# Side-chain edits in a nanobody directed at FeoA

The target is the iron transporter FeoA from Paraclostridium: MSVNKLSIGSSGIVDYIFGENDFTRRLLALGCIEGTKITVKKIAPLGDPIIVNFRGFDIALRKKEAEYIKIK

The starting binder is a nanobody (VHH): ELQLVESGGGLVQAGGSLTVSCAASGFTFSSVVMGWSRQAPGKERELVAAISSGGKTNYADTVKGRFTISRDNAKNTLYLQMNSLKPEDTAMYYCAKLPYRRGEPTAYWGQGTQVTVSG

Structure prediction before any mutation:
């Protein structure tokens, strides 16, 4: 299951990052790794962007970017 | 010492099938997320399949329905069954250990195994 499947206000625990690109490397550097709690704060009306919080960071994700983040 | 050794690559006709494998050592294989990446000439490396310690699988859209990742924890071996192969699947295929802890380096790569799809 990926972050883009979470509802507003829901949290998940990150399992791993499925991707190898500049964006996924940035997520890993920010500590978006196994065991990190991630919370969906907002979802725009068209389902994109998705605003998430982890480790105190608010980050806007495109739907495809949210798919990189796999949840336990 | 952590080691990942890929094998099983080769030349195959378009539409054909091939299984590549990876022998792992130097870590607790059963407790980590493993994956397969590939790199074609002139292209960036792409993670195409991953399998969690609990056996959950994920695939890149480009290989969904054609590739199957599996693991044998008793043999410390990772597999990728590739069916309905296309010339676009031609690449060096690398076994990867995905990061699952803060401070752990990103996925580890072996020497790779070449898969060439003609047609």
């Amino acid at each position: 299951m990926s972050v883009n499947k979470l509802s507003i206000g829901s949290s998940g625990i990150v399992d791993y990052i499925f991707g190898e690109n500049d964006f996924t490397r940035r997520l890993l550097a920010l500590g978006c790794i196994e065991g990190t709690k991630i919370t969906v704060k907002k979802i725009a009306p068209l389902g994109d962007p998705i605003i998430v919080n982890f480790r105190g960071f608010d980050i806007a994700l495109r739907k495809k970017e949210a798919e990189y983040i796999k949840i336990k | 010492e952590l080691q990942l050794v890929e094998s099983g690559g080769g030349l195959v006709q378009a539409g054909g099938s091939l299984t590549v494998s990876c022998a792992a050592s130097g870590f607790t294989f059963s407790s980590v997320v493993m994956g397969w990446s590939r790199q074609a000439p002139g292209k960036e490396r792409e993670l195409v399949a991953a399998i969690s310690s609990g056996g959950k699988t994920n695939y890149a859209d480009t290989v969904k329905g054609r590739f199957t990742i599996s693991r044998d924890n008793a043999k410390n071996t990772l597999y990728l069954q590739m069916n309905s192969l296309k010339p676009e699947d031609t690449a060096m295929y690398y076994c990867a250990k995905l990061p699952y802890r803060r401070g752990e380096p990103t996925a580890y790569w072996g020497q790779g195994t070449q898969v060439t799809v003609s047609g």

The site on FeoA comprises strand residues D15, Y16, I17 and K70, loop residues F18 to E20, I33, E34 and K72, and helical residues R25 and L28. It thus offers aromatic side chains flanked by charged ones. Numbering is sequential along each chain and follows no antibody scheme. All structures and outcomes here are computed rather than measured, so effects on binding are at best plausible estimates.

Each round edits the running best, initially the starting binder, and edits are carried forward only if they improve on it.

## Round 1: N58M

The CDR2 edit N58M is expected to reduce affinity. Binder N58 hydrogen-bonds to target Y16 and K70 and lies against target F18 and K70, whereas the methionine variant cannot be placed reliably. Methionine lacks the polar amide, which may account for the loss.

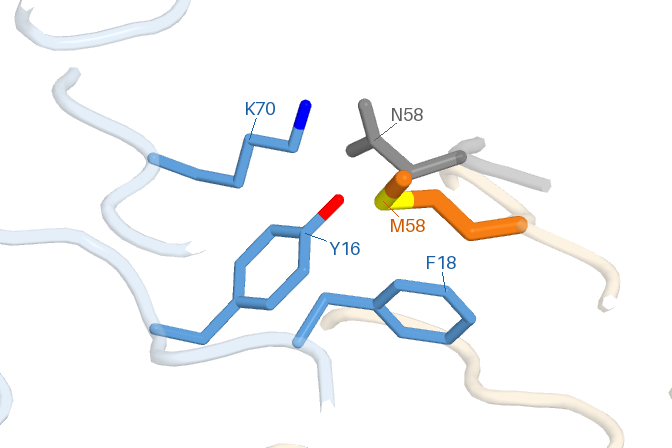
N58M beside target Y16, F18 and K70, with the old side chain gray, the new one orange and target residues blue. Throughout, dashed lines are the polar contacts of just the one model drawn; the text follows the consensus of the predictions, so the two can differ.

## Round 2: V33W

In CDR1, V33W is inferior by the score. The valine rests on target Y16, and with tryptophan no dependable binding mode emerges. The indole is probably too large for the space beside that ring.

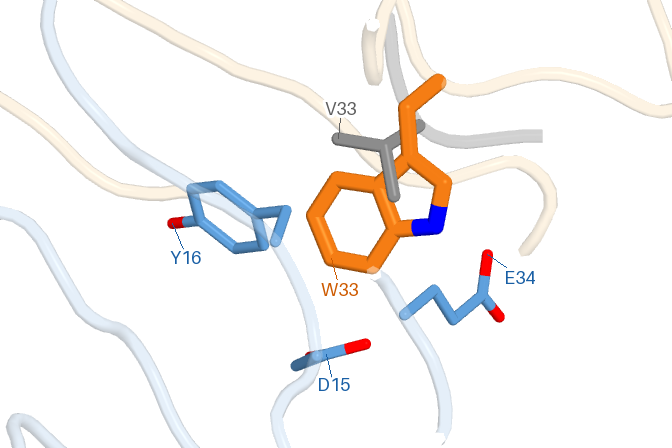
V33W with target D15, Y16 and E34.

## Round 3: N58D

N58D leaves predicted affinity about the same and is not kept. Aspartate preserves the packing against target F18 and K70, but exchanges the hydrogen bonds to target Y16 and K70 for a salt bridge with the lysine. The trade appears even, suggesting that a short polar side chain suits this position.

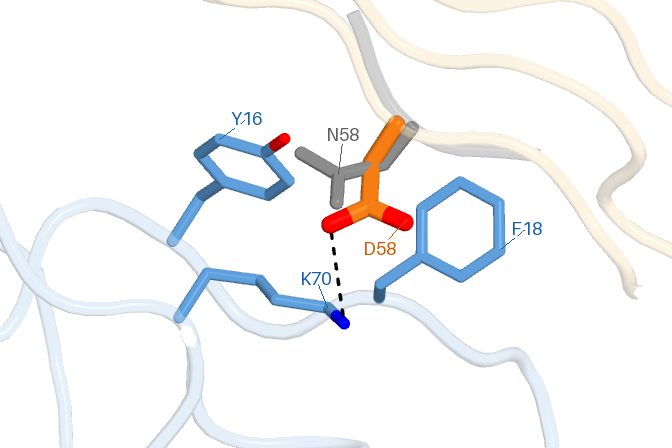
N58D with target Y16, F18 and K70.

## Round 4: V33F

With V33F, the binder is inferior to the running best by the score. The valine's contact with target Y16 gives way to an uncertain placement of the whole binder. As with tryptophan, bulk seems to outweigh any benefit of pairing aromatic rings.

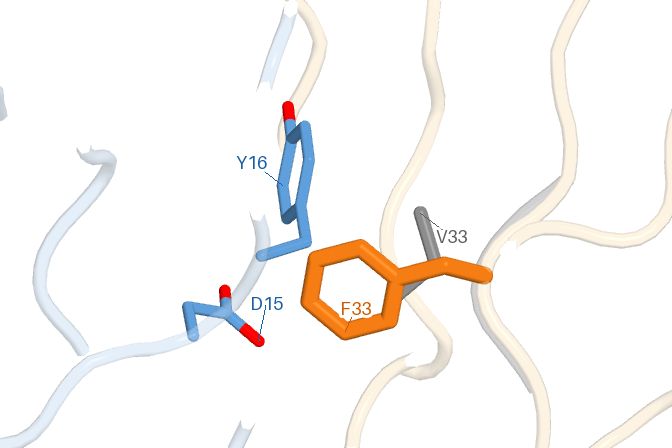
V33F, laid onto the earlier design's pose, near target D15 and Y16.

## Round 5: Y100D

The CDR3 edit Y100D is expected to enhance affinity and enters the running best. Tyrosine packs against target E34, while aspartate only grazes target I33 and E34. Elsewhere, binder N58 gains packing on target Y16, binder R101 meets target I33, and binder W109 hydrogen-bonds to target E20. Binder R102 also ceases to lie near the like charge of target R55. The benefit probably comes from this resettling, since aspartate itself contacts so little.

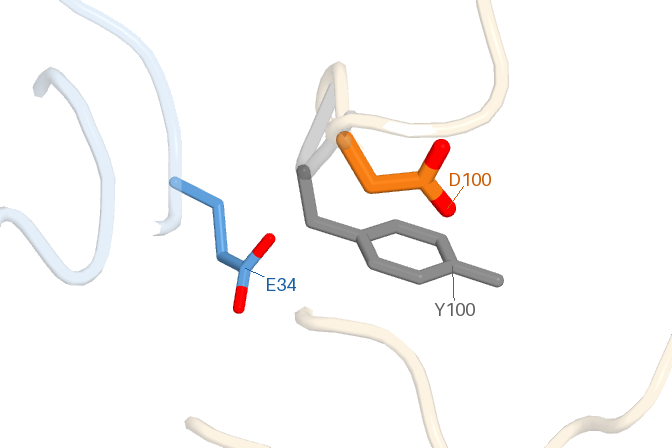
Y100D beside target E34.

## Round 6: L98I

L98I, also in CDR3, is superior by the score and is carried forward with Y100D. Both side chains lie against target Y16. With isoleucine, however, binder R102 hydrogen-bonds to the backbone of target A29 and packs against target A29 and G31, while binder framework residues S37 and L47 lose their contacts with target E20. Branching closer to the backbone may shift how CDR3 is presented.

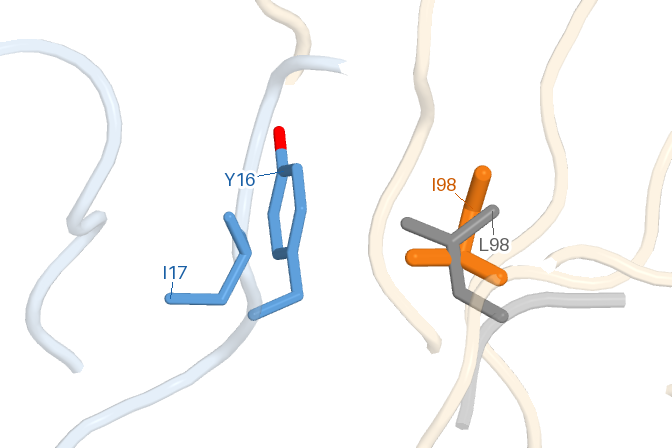
L98I with target Y16 and I17.

## Round 7: R102Y

A large reduction in affinity is expected from R102Y in CDR3. Arginine, although near the positive charge of target R55, supplies the hydrogen bond to target A29 and the packing on target A29 and G31. The tyrosine variant has no trustworthy pose, perhaps because a rigid ring cannot mimic a long, flexible hydrogen-bond donor.

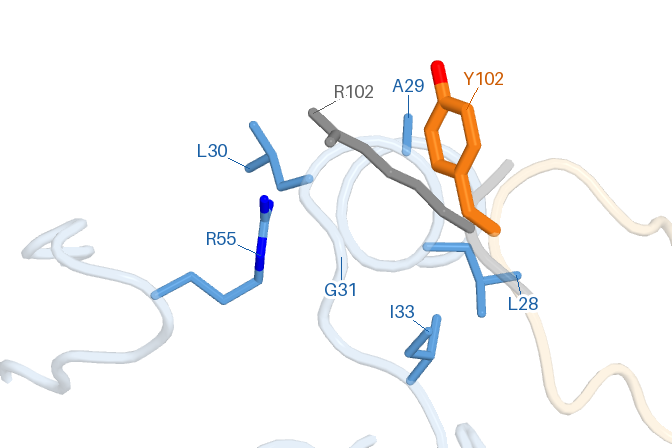
R102Y with target L28 to G31, I33 and R55.

## Round 8: A50W, R102L and G103R

Together, A50W in CDR2 and R102L and G103R in CDR3 are far inferior by the score. In the running best, binder A50 sits against target Y16 and F18, binder R102 engages target A29 and G31, and binder G103 shares a backbone hydrogen bond with target L28. The variant cannot be docked with confidence. Crowding and lost hydrogen bonds are both plausible causes, but no single edit can be blamed.

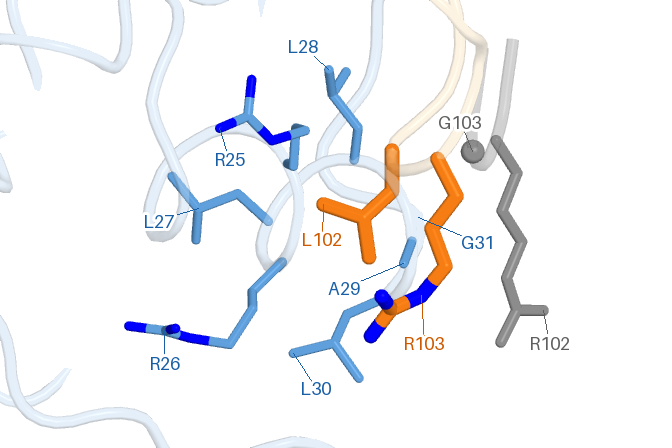
R102L and G103R, laid onto the earlier design's pose, with target R25 to G31.

## Round 9: N58I

N58I is expected to reduce affinity sharply. The asparagine hydrogen-bonds to target Y16 and touches target F18 and K70; with isoleucine, the complex is poorly defined. Two hydrophobic replacements have now fared worse while aspartate is tolerated, which points to a need for polarity.

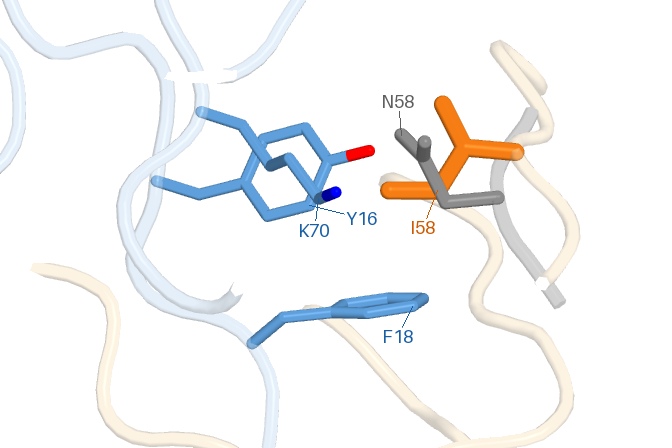
N58I with target Y16, F18 and K70.

## Round 10: R102P

By the score, R102P is far inferior to the running best. Proline packs against target G31 and I33 and removes the like-charge pairing with target R55, but loses arginine's hydrogen bond and packing at target A29. It cannot donate a hydrogen bond and also restricts the backbone, and either property could be costly.

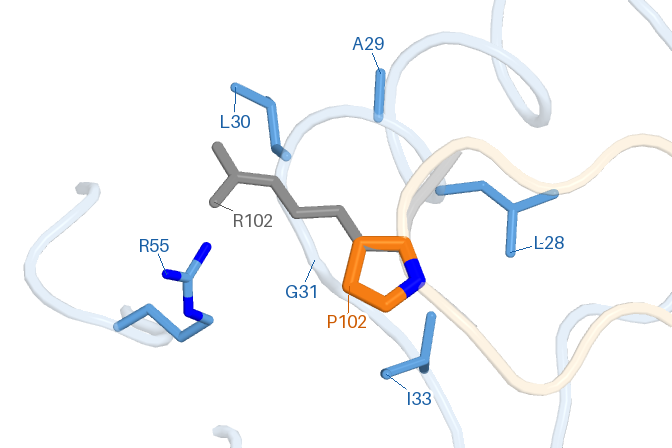
R102P with target L28 to G31, I33 and R55.

## Round 11: V33L

The edit V33L is expected to reduce affinity greatly. Leucine still meets target Y16. Binder S52 gains packing on that ring, binder K56 forms a salt bridge with target D15, and binder A107 reaches target E20. However, binder I98 leaves target Y16, and binder P99 and G103 lose their contacts with target L28. Even one extra carbon seems to displace CDR3, and the new contacts apparently do not compensate.

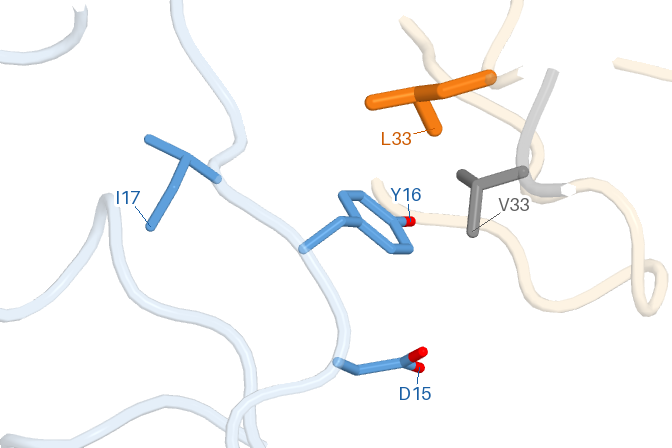
V33L with target D15, Y16 and I17.

## Round 12: R102G

R102G proves far inferior by the score. Glycine removes the side chain that reaches target A29 and G31, and the binder's position becomes uncertain. Taken with tyrosine and proline, this suggests that arginine's contacts are worth more in this background than relief from repulsion by target R55.

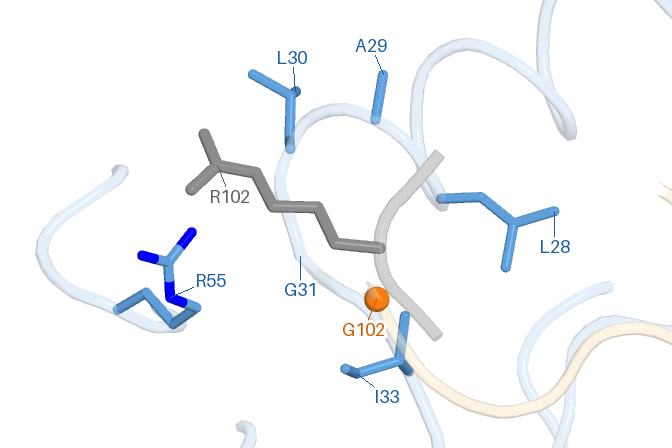
R102G with target L28 to G31, I33 and R55.

## Round 13: G103V

In CDR3, G103V is expected to reduce affinity by a wide margin. Glycine's backbone hydrogen bond to target L28 disappears, and valine finds no lasting contact. Binder R102 loses target G31 and binder Y108 loses target E20, although binder S37 and L47 regain contact with that glutamate. The loop may need a backbone shape that glycine adopts easily and valine does not.

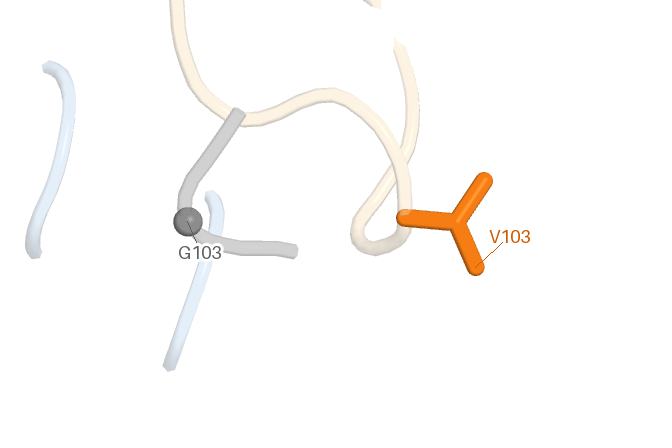
G103V, with the old binder laid onto the new pose and no target residue near enough to draw.

## Round 14: D100N, P105D and Y108R

The CDR3 combination D100N, P105D and Y108R is superior by the score, and all three edits enter the running best. Where binder D100 only brushes the target, N100 hydrogen-bonds to the backbone of target D15, packs against target Y16 and E34, and pairs its own backbone with that of target E34. A neutral amide plausibly suits this acidic neighbourhood better than a carboxylate.

Binder D105 lightly touches target R25 and L28, whereas the proline has no stable contact. Binder R108 gives up the tyrosine's hydrogen bond and packing with target E20, and binder R102 releases target A29 and G31. This round alone cannot apportion the credit.

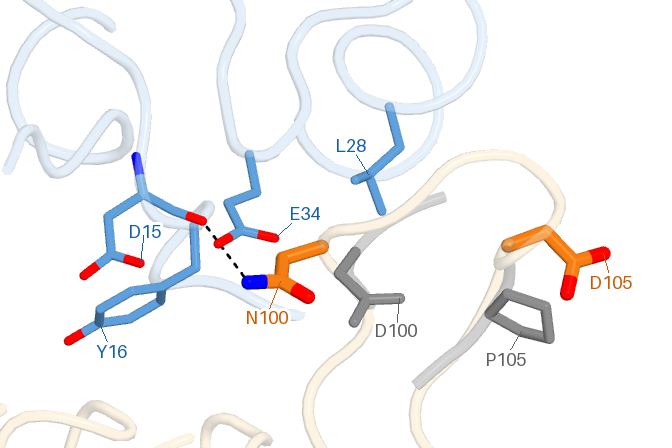
D100N and P105D with target D15, Y16, L28 and E34.

## Round 15: R108Y

The reversion R108Y is about level by the score, so R108 stays. Arginine has no persistent target contact, while tyrosine recovers its hydrogen bond and packing with target E20. Binder D105 gains a salt bridge with target R25, and binder R102 touches target A29 again but also nears target R55. These changes may offset one another, and Y108R seems unnecessary for the preceding gain.

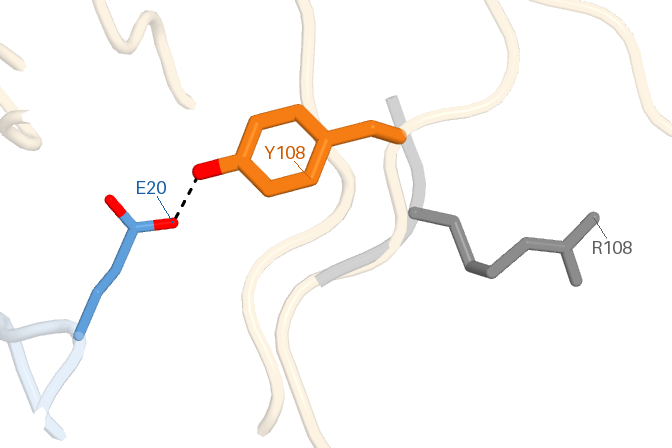
R108Y near target E20, with the old binder laid onto the new pose.

## Round 16: N100D

The reversion N100D is expected to reduce affinity strongly. The hydrogen bonds to target D15 and E34 and the packing on target Y16 vanish, leaving only glancing contact with target I33 and E34. Binder L47 gains a backbone hydrogen bond to target E20, and binder R102 approaches target R55. This edit isolates asparagine as important to the running best, probably because its amide donates a hydrogen bond without bringing negative charge between two acidic residues.

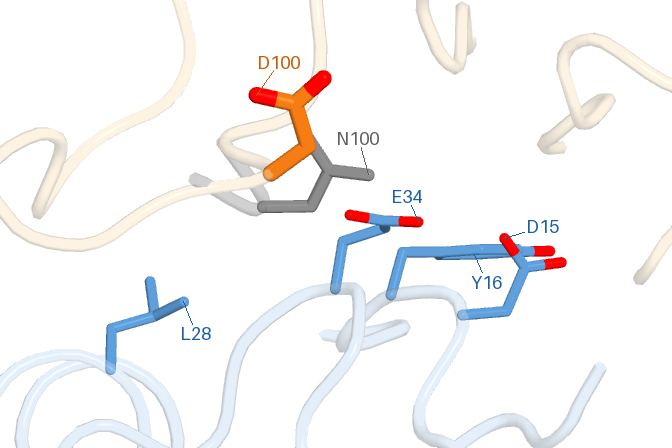
N100D with target D15, Y16, L28 and E34.

## Round 17: K56W, Y59I and I98Y

Combining K56W and Y59I in CDR2 with I98Y in CDR3 gives a variant far inferior by the score. The original contacts are marginal: binder K56 with target K72, binder Y59 with target F18, and binder I98 with target Y16 and I17. No reliable complex is predicted for the variant. Such faint contacts do not explain the loss, and the edits cannot be separated.

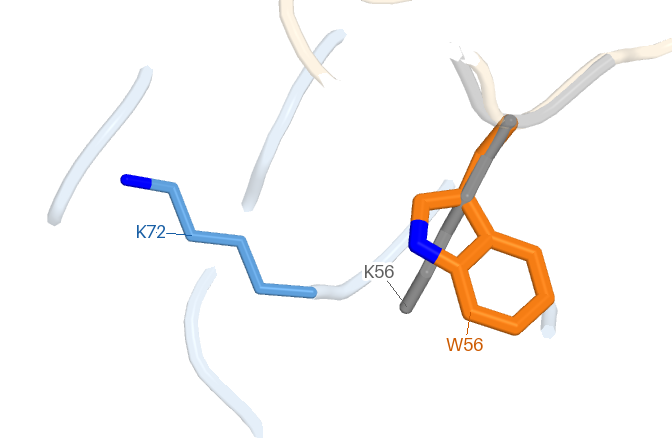
K56W, laid onto the earlier design's pose, near target K72.

## The design carrying L98I, Y100N, P105D and Y108R

The overall best is the design from round 14: ELQLVESGGGLVQAGGSLTVSCAASGFTFSSVVMGWSRQAPGKERELVAAISSGGKTNYADTVKGRFTISRDNAKNTLYLQMNSLKPEDTAMYYCAKIPNRRGEDTARWGQGTQVTVSG

It is far superior to the starting binder by the score, although its interface is predicted with only moderate confidence.

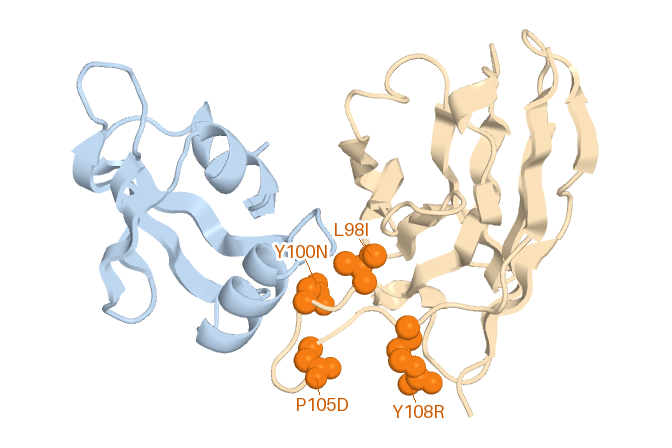
The whole final complex, with the target pale blue, the binder pale orange and the side chains that differ from the start as orange spheres.

## What the predictions favor against FeoA

The modelled interface centres on target Y16 and F18, covered by binder V33, L47, A50 and N58. The predictions favor compact valine at binder position 33 over leucine or an aromatic ring, and short polar asparagine or aspartate at position 58 over hydrophobic residues. Alanine at position 50 probably fits because it is small, though it is altered only in combination. Around this core, binder S37 and L47 meet target E20, binder P99 rests on target L28, and binder R101 forms a salt bridge with target E34.

In the binder's CDR3, the predictions favor isoleucine over leucine at position 98, glycine at 103, and a neutral hydrogen-bond donor, asparagine, at 100. Arginine is preferred at 102, although that evidence comes from a background in which it contacts target A29 and G31. Position 108 accepts either tyrosine or arginine. The changes to avoid, on these predictions, are extra bulk at binder position 33, loss of polarity at 58, disruption of the arginine and glycine at 102 and 103, and a negative charge in place of the amide facing target D15 and E34.